Notes on an antibody Fv against an archaeal CRM domain-containing protein

The target is a CRM domain-containing protein from Thermofilaceae, and its sequence is: MRGGSRLRKLLRLPQGFITARTTSQTMSSSVFQRKDVPVVNVGKKGLDEGVIEEINNILESRGIVKVKLLKNFRETYGLSPEEVAVIISQRLGAEILGVRGFVIAFRKRRAA
The starting antibody, numbered sequentially along each chain, is: VH: EVQLLESGGGLEQPGGSLRLSCVVSGFKIKTTTMNWVRQAPGKGLEWVAIIGHNANEKYHADSVKGRFTISRDDSKNTLFLQMNNLRAEDTAVYYCTTWLGLHRGKVTDFWGQGTLVTVSS VL: DIVMTQSPLSLPVSPGEPASISCRSTQSLLYNNINFLDWYLQKPGQSPQLLIYLASRRASGVPDRFSGSGSGTYFTLKISRVEAEDFGVYYCVQKSLSQNTFGQGTKLEIK

Structure prediction before any mutation:
């Protein structure tokens, strides 16, 4: 008998609300904690042609990649993870899955 | 020393076709998203088409879908726009451009000087 | 589709005066705590040039009299003191993986 605060406590909420919040957090954690997702480290050389090509090749073959911004990259370029995420996303047409610290997750954009 | 150089514009009749080229030097387009943006005389900027890092990933504005096709040849470092079934409203300067990137440590993009397409009877 | 609306469309200004231009989108441009909104200046007879990226970051070589602000659906470009080289047409643009959408443009012109 979930009648009383059912209207108010079901707003906490129905499975959809709780599942959506939990699913979003779980997917975000899952992406950054998955060990099967390749990682490209970005250091002093920055986003040179070789690094961009490596990220692109992984996106094409695996559909997903993590990019880790090393301390020497951050000290050399002074770019935020968000700026780098946009640069790579716009350069390669990749979808940003999220930013966690200095790690950015990308997914290959789905064809229309 | 980055340069985007458009060519292939000119005068054409309604229903005709043109093929625009954009030759790029100073970086490789192979791993770069490329765009066409147009500007009708006295008007604002209008996005036309985008091609992703993968030459098969293409998107076109609704106003040109089915008539224009963006493509590229990575070996020639050249972007193309095939324009079929031209209409008067396609009259514009056509720019080849990139999205944001990192060049010499700086966030920037690149735009060509444009090529004029005129469609009139 | 996203519609970008600029205001004003024409802005007469004397050199030395401040200027402010707004840009409104029909959908939020905030994604992963990033505002996907750029500002361009097109000077007479020239191609557009990047001024501000990600709502508030100045592109290389852009003087600090230019500033961008805002989030979500409403953004502002400000010029603290207009210089002679600042006259031209200003565009906001949203860039998504499947399309770009430009505002109508704001012509900054000498009063």
């Amino acid at each position: 008998m979930r009648g009383g605060s059912r209207l108010r406590k079901l707003l906490r909420l129905p499975q959809g609300f709780i599942t959506a919040r939990t699913t979003s957090q779980t997917m975000s954690s899952s992406v950054f904690q998955r060990k099967d997702v390749p990682v490209v480290n970005v250091g002093k050389k920055g986003l040179d042609e070789g690094v961009i090509e490596e990220i692109n090749n992984i996106l094409e073959s695996r559909g997903i990649v993590k990019v880790k911004l090393l301390k020497n990259f951050r000290e050399t370029y002074g770019l935020s993870p968000e700026e780098v995420a946009v640069i790579i996303s716009q350069r390669l047409g990749a979808e940003i899955l999220g930013v966690r610290g200095f790690v950015i997750a990308f997914r290959k954009r789905r064809a229309a | 020393e980055v340069q985007l150089l458009e060519s292939g514009g000119g005068l054409e009749q309604p229903g005709g076709s043109l093929r625009l080229s954009c030759v790029v030097s100073g970086f490789k387009i192979k791993t770069t998203t490329m765009n066409w943006v147009r500007q009708a005389p006295g008007k604002g900027l209008e996005w036309v088409a985008i091609i992703g890092h993968n030459a098969n990933e293409k998107y076109h504005a609704d106003s040109v879908k089915g008539r224009f096709t963006i493509s590229r040849d990575d070996s020639k470092n050249t972007l193309f726009l095939q324009m079929n079934n031209l209409r008067a409203e396609d009259t514009a300067v056509y720019y080849c451009t990139t999205w944001l990137g990192l060049h010499r440590g700086k966030v920037t993009d690149f735009w060509g000087q444009g090529t004029l397409v005129t469609v009139s009877s | 589709d996203i519609v970008m609306t600029q205001s004003p469309l024409s802005l007469p200004v004397s050199p030395g005066e401040p200027a402010s231009i707004s840009c409104r989108s029909t959908q939020s441009l905030l994604y992963n705590n990033i505002n996907f909104l750029d500002w361009y200046l097109q000077k007479p007879g020239q191609s557009p040039q990047l001024l501000i990226y990600l709502a508030s970051r100045r592109a290389s070589g852009v003087p600090d009299r230019f500033s961008g602000s805002g989030s979500g659906t409403y953004f502002t470009l400000k010029i603290s003191r207009v210089e002679a080289e600042d006259f031209g047409v200003y565009y906001c643009v949203q860039k998504s993986l499947s399309q770009n959408t430009f505002g109508q443009g704001t012509k900054l012109e000498i009063k």
Every structure and every effect on binding described here was computed by a structure prediction model; none was measured in a laboratory.

The first candidate carried two edits: H to S at position 103 of the heavy chain, in CDR-H3, and I to V at position 34 of the light chain, in CDR-L1. Predicted affinity increased, and both edits were carried forward. Heavy-chain H103 had made no lasting contact, while S103 lightly touched the target's K45, D48 and Y77. Light-chain V34 kept its hold on the target's E82 and V86 and added E83. The pose also shifted, moving heavy-chain L100 from Q90 to I87, so the gain cannot be assigned to either edit.

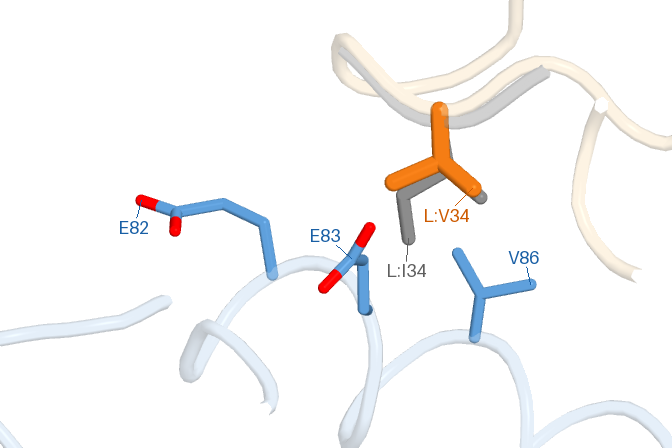
Light-chain I34V with the target's E82, E83 and V86, the old binder laid onto the new pose; the old side chain is gray, the new one orange and the target's residues blue. Dashes in these pictures mark polar contacts in a single prediction; only those that persist from model to model count as bonds in the text.

The next candidate put Y at two heavy-chain positions, replacing T at 33 in CDR-H1 and L at 102 in CDR-H3. The modelled interaction became much weaker, and the current lead stayed in place. T33 had used its side chain to hydrogen-bond the backbone of the target's R91; Y33 instead rested against G93. L102 had sat among L47, F73, Y77, L79 and I87, with a backbone hydrogen bond to L47; Y102 reached only G46 and L47. A likely reason is that the bulkier, more polar tyrosine suited this greasy pocket poorly, though the T33 edit may share the blame.

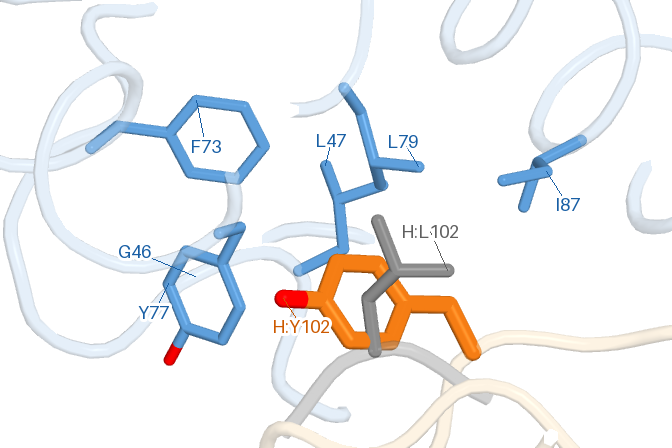
Heavy-chain L102Y with the target's G46, L47, F73, Y77, L79 and I87.

A single edit followed: R to K at position 104 of the heavy chain, in CDR-H3. Predicted affinity was essentially unchanged, so the lead was kept. Both residues used their backbone to hydrogen-bond the target's K45 and Y77, and both side chains are positively charged, which probably explains the small effect. A few contacts from heavy-chain T32, T33 and H53 disappeared without a visible cost.

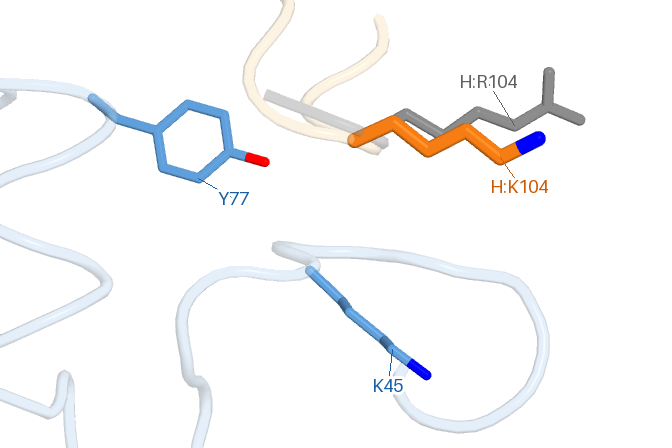
Heavy-chain R104K with the target's K45 and Y77.

Another candidate combined G to D at heavy-chain position 105, in CDR-H3, with S to K at light-chain position 98, in CDR-L3. Its modelled interaction was about as strong as before, and neither edit was adopted. D105 kept the backbone hydrogen bond to the target's Y77 and gained a salt bridge with K44, as opposite charges allow, plus contact with T76. Meanwhile light-chain K98 lost the hydrogen bond S98 had made to the backbone of Q15, and heavy-chain R104 lost its bonds to K45 and Y77. Gains and losses may have offset one another.

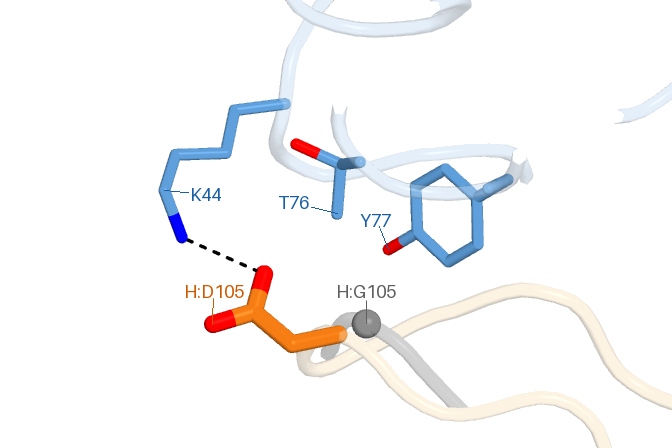
Heavy-chain G105D with the target's K44, T76 and Y77.

Two more heavy-chain edits were then paired: Y to W at position 59, in CDR-H2, and K to L at position 106, in CDR-H3. Predicted affinity decreased, and the lead did not change. Y59 had touched the target's Q15 and hydrogen-bonded R109; W59 only lay against R109. Position 106 grazed Y77 with either residue. Losing the hydrogen bond may have mattered, but contacts from heavy-chain K28 to E49 and W99 to Q90 vanished too, and the two edits were not separated.

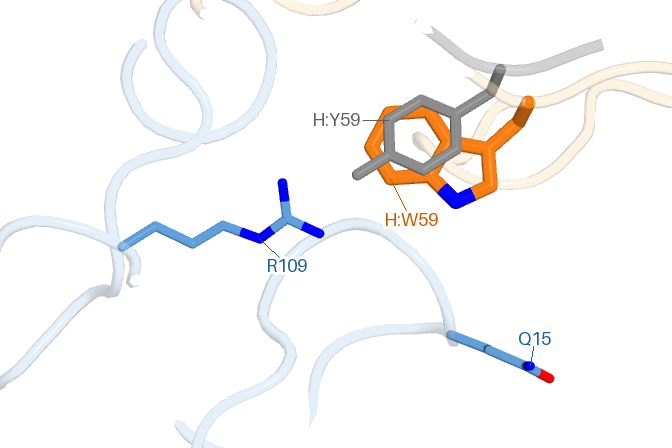
Heavy-chain Y59W with the target's Q15 and R109.

The following candidate took heavy-chain position 102 from L to W and light-chain position 98 from S to Y. The modelled interaction was neither clearly stronger nor clearly weaker, and the current lead remained. W102 still met the target's L47, Y77 and L79 and added G46, but it gave up F73, I87 and the backbone hydrogen bond to L47. Light-chain Y98 exchanged the contacts with Q15 for a faint touch on R12 and R109. The large, greasy tryptophan perhaps made up for part of what leucine had provided.

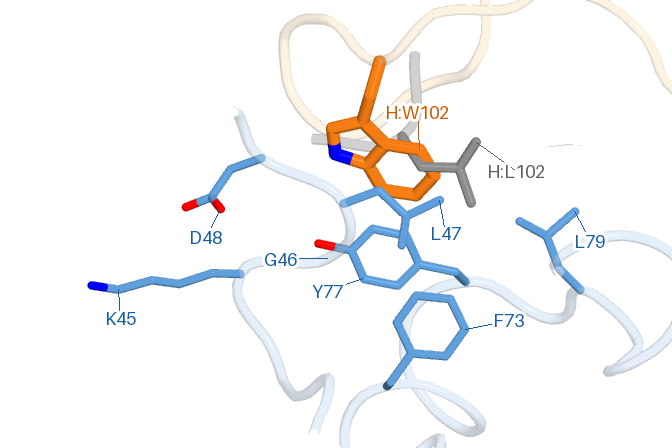
Heavy-chain L102W with the target's K45, G46, L47, D48, F73, Y77 and L79.

Next came one edit alone: F to W at position 36 of the light chain, in CDR-L1. Predicted affinity increased, and W36 joined the lead. F36 had rested on the target's F17 and V86; W36 kept V86, let go of F17, and took up I87 and Q90. The larger aromatic surface plausibly covers more of this helical patch. The gain came even though heavy-chain T32 lost its hydrogen bond to R91.

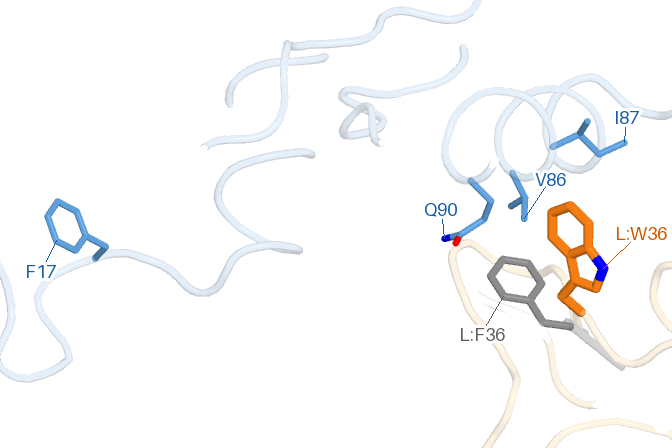
Light-chain F36W with the target's F17, V86, I87 and Q90.

Position 54 of the light chain, in CDR-L2, was changed from L to N, again by itself. The modelled interaction weakened greatly, and the lead kept its leucine. L54 had nestled against the target's E83 and I87, whereas N54 only brushed E83. Because nothing else was altered, the loss belongs to this edit; asparagine is polar and probably a poor partner for I87.

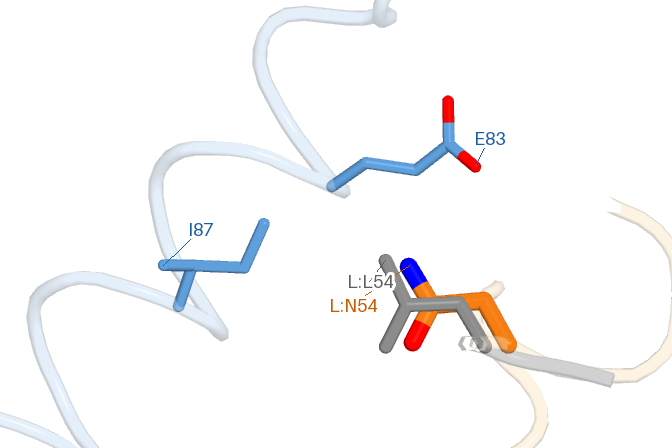
Light-chain L54N with the target's E83 and I87.

Two CDR-H1 edits were tried together in the heavy chain: K to R at position 30 and T to Y at position 32. Predicted affinity held level, and the lead stood. R30 preserved the salt bridge with the target's E53, as expected when one positive side chain replaces another. T32 had only a slight touch on R91, and Y32 made no stable contact at all, so there was little to lose.

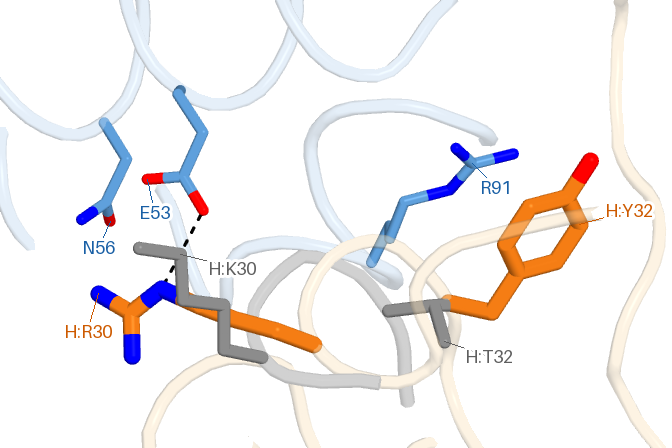
Heavy-chain K30R and T32Y with the target's E53, N56 and R91.

A further candidate paired L to K at heavy-chain position 102 with W to S at light-chain position 36. The modelled interaction became far weaker, and both edits were dropped. K102 lost every contact L102 had made, including the backbone hydrogen bond to the target's L47. S36 lost V86 and I87 and was left grazing F17 and Q90. A charged side chain in one greasy spot and a small polar one in another probably both hurt, but their shares are unknown.

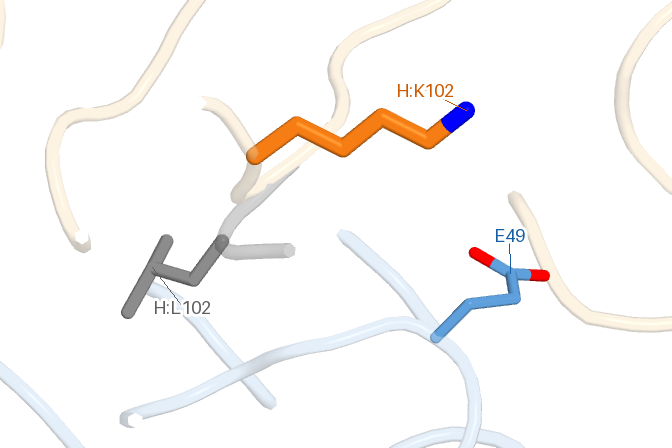
Heavy-chain L102K with the target's E49, the old binder laid onto the new pose.

Heavy-chain position 102 was edited once more, L to V, alongside N to R at light-chain position 32, in CDR-L1. Predicted affinity increased, and V102 and R32 both entered the lead. V102 kept the backbone hydrogen bond to the target's L47 and its contacts with L47, F73, Y77 and L79, giving up only I87. R32 rested on I96 just as N32 had. Heavy-chain H53 gained a hydrogen bond to the backbone of R91, and S103 met D48. These modest changes do not show which edit helped.

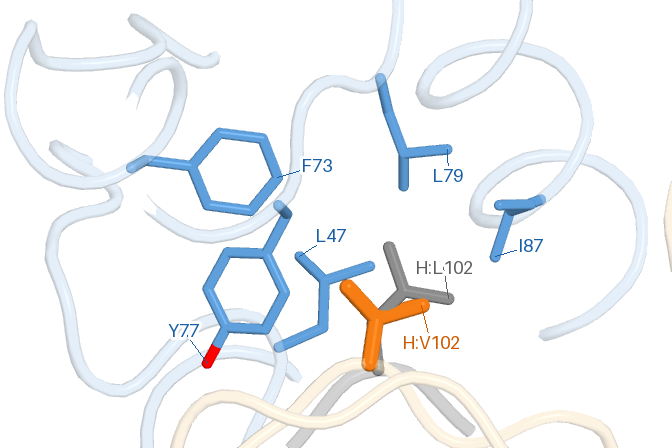
Heavy-chain L102V with the target's L47, F73, Y77, L79 and I87.

In the heavy chain, F was then changed to N at position 27, in CDR-H1, and L to F at position 100, in CDR-H3. The modelled interaction grew much weaker, leaving the lead as it was. Position 27 had merely skimmed the target's E49, and N27 skimmed E49 and R91. F100 left I87 for Q90. The pose shifted, and V102 lost both its backbone hydrogen bond to L47 and its contact with F73. The bulkier F100 may have disturbed the loop, but the pairing leaves that unproven.

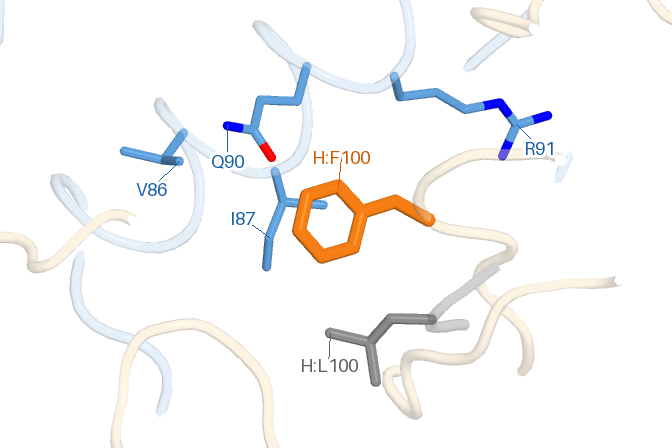
Heavy-chain L100F with the target's V86, I87, Q90 and R91.

Two light-chain edits came next: Y to K at position 31, in CDR-L1, and L to S at position 54. Predicted affinity decreased sharply, and neither was kept. Y31 had rested on the target's V86, which K31 no longer reached. S54 kept only a slight touch on E83 and lost I87, much as N54 had. Swapping greasy contact for polar or charged groups is the likely problem, though this candidate cannot divide the loss between the two positions.

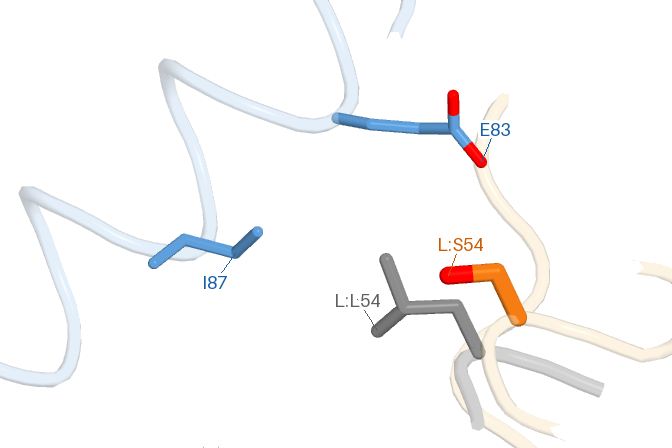
Light-chain L54S with the target's E83 and I87.

The next pair sat in CDR-H3 of the heavy chain: G to S at position 105 and V to I at position 107. The modelled interaction stayed about the same, and so did the lead. S105 retained the backbone hydrogen bond to the target's Y77. I107 still touched Y77 and, being slightly larger, also reached L79. Heavy-chain R104 lost its backbone bond to K45, which may have cancelled that small gain.

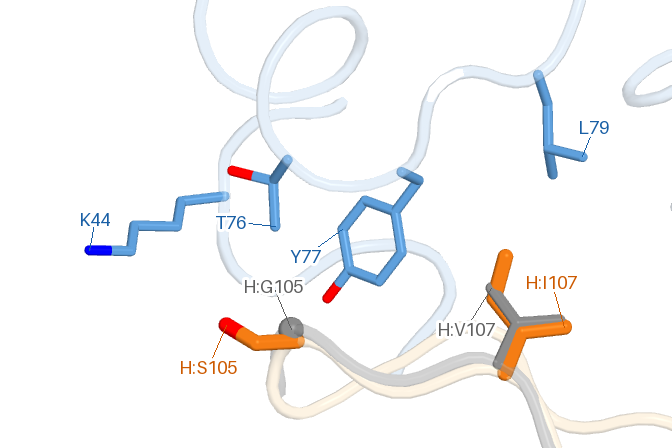
Heavy-chain G105S and V107I with the target's K44, T76, Y77 and L79.

Another candidate joined F to T at heavy-chain position 27 with L to I at light-chain position 97, in CDR-L3. There was no real change in predicted affinity, and the lead was retained. T27 brushed the target's E49 just as F27 had. I97 kept the backbone hydrogen bond to Q90 and added contact with I18, as a similarly greasy side chain might. Elsewhere, heavy-chain H53 lost its bond to R91 and V107 its contact with Y77.

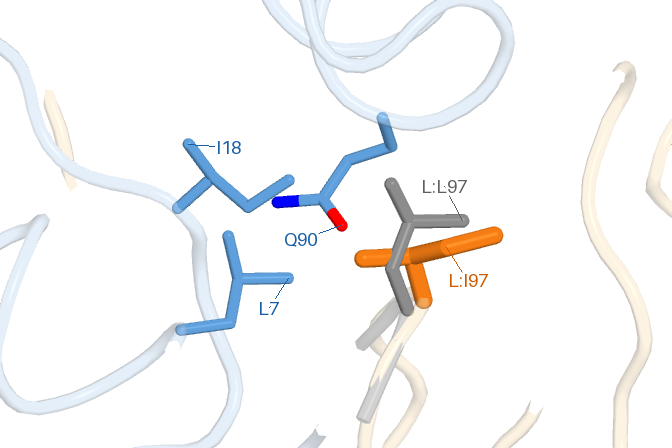
Light-chain L97I with the target's L7, I18 and Q90, the old binder laid onto the new pose.

The best design overall is therefore the lead that gained V102 and R32. It also carries heavy-chain S103 and light-chain V34 and W36, and its predicted affinity is far above that of the starting antibody: VH: EVQLLESGGGLEQPGGSLRLSCVVSGFKIKTTTMNWVRQAPGKGLEWVAIIGHNANEKYHADSVKGRFTISRDDSKNTLFLQMNNLRAEDTAVYYCTTWLGVSRGKVTDFWGQGTLVTVSS VL: DIVMTQSPLSLPVSPGEPASISCRSTQSLLYRNVNWLDWYLQKPGQSPQLLIYLASRRASGVPDRFSGSGSGTYFTLKISRVEAEDFGVYYCVQKSLSQNTFGQGTKLEIK

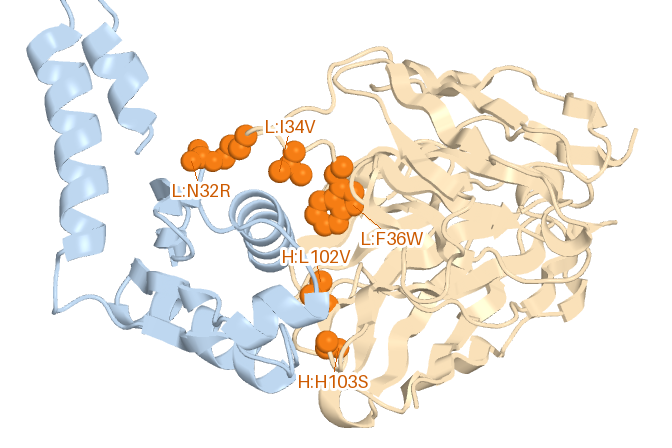
The whole final complex, with the target pale blue, the binder pale orange, and the side chains that differ from the start shown as orange spheres.

What do the predictions favor against this target? Above all, greasy side chains where the target is greasy. Light-chain position 54 wants leucine beside I87 and E83: asparagine alone was very costly, and serine appeared in another sharp loss. Light-chain position 36 favors a broad aromatic, with tryptophan ahead of phenylalanine; serine there came with a large drop. Heavy-chain position 102 faces L47, F73, Y77 and L79 and seems to suit a compact greasy residue. Valine was in an improved candidate, tryptophan in a neutral one, and tyrosine and lysine in much weaker ones, but every one of those edits had a partner.

Positive charge suits the target's acidic residues. Heavy-chain K30 pairs with E53, and arginine seems to serve as well; light-chain R57 pairs with E83 but was never varied. Heavy-chain positions 104 and 105 contribute mainly through their backbone, so their side chains look tolerant, and even a new salt bridge from D105 to K44 brought no net gain. The predictions advise against polar or charged groups in the greasy contacts, and suggest caution with bulkier residues at heavy-chain positions 33, 59 and 100, where the evidence comes only from paired edits.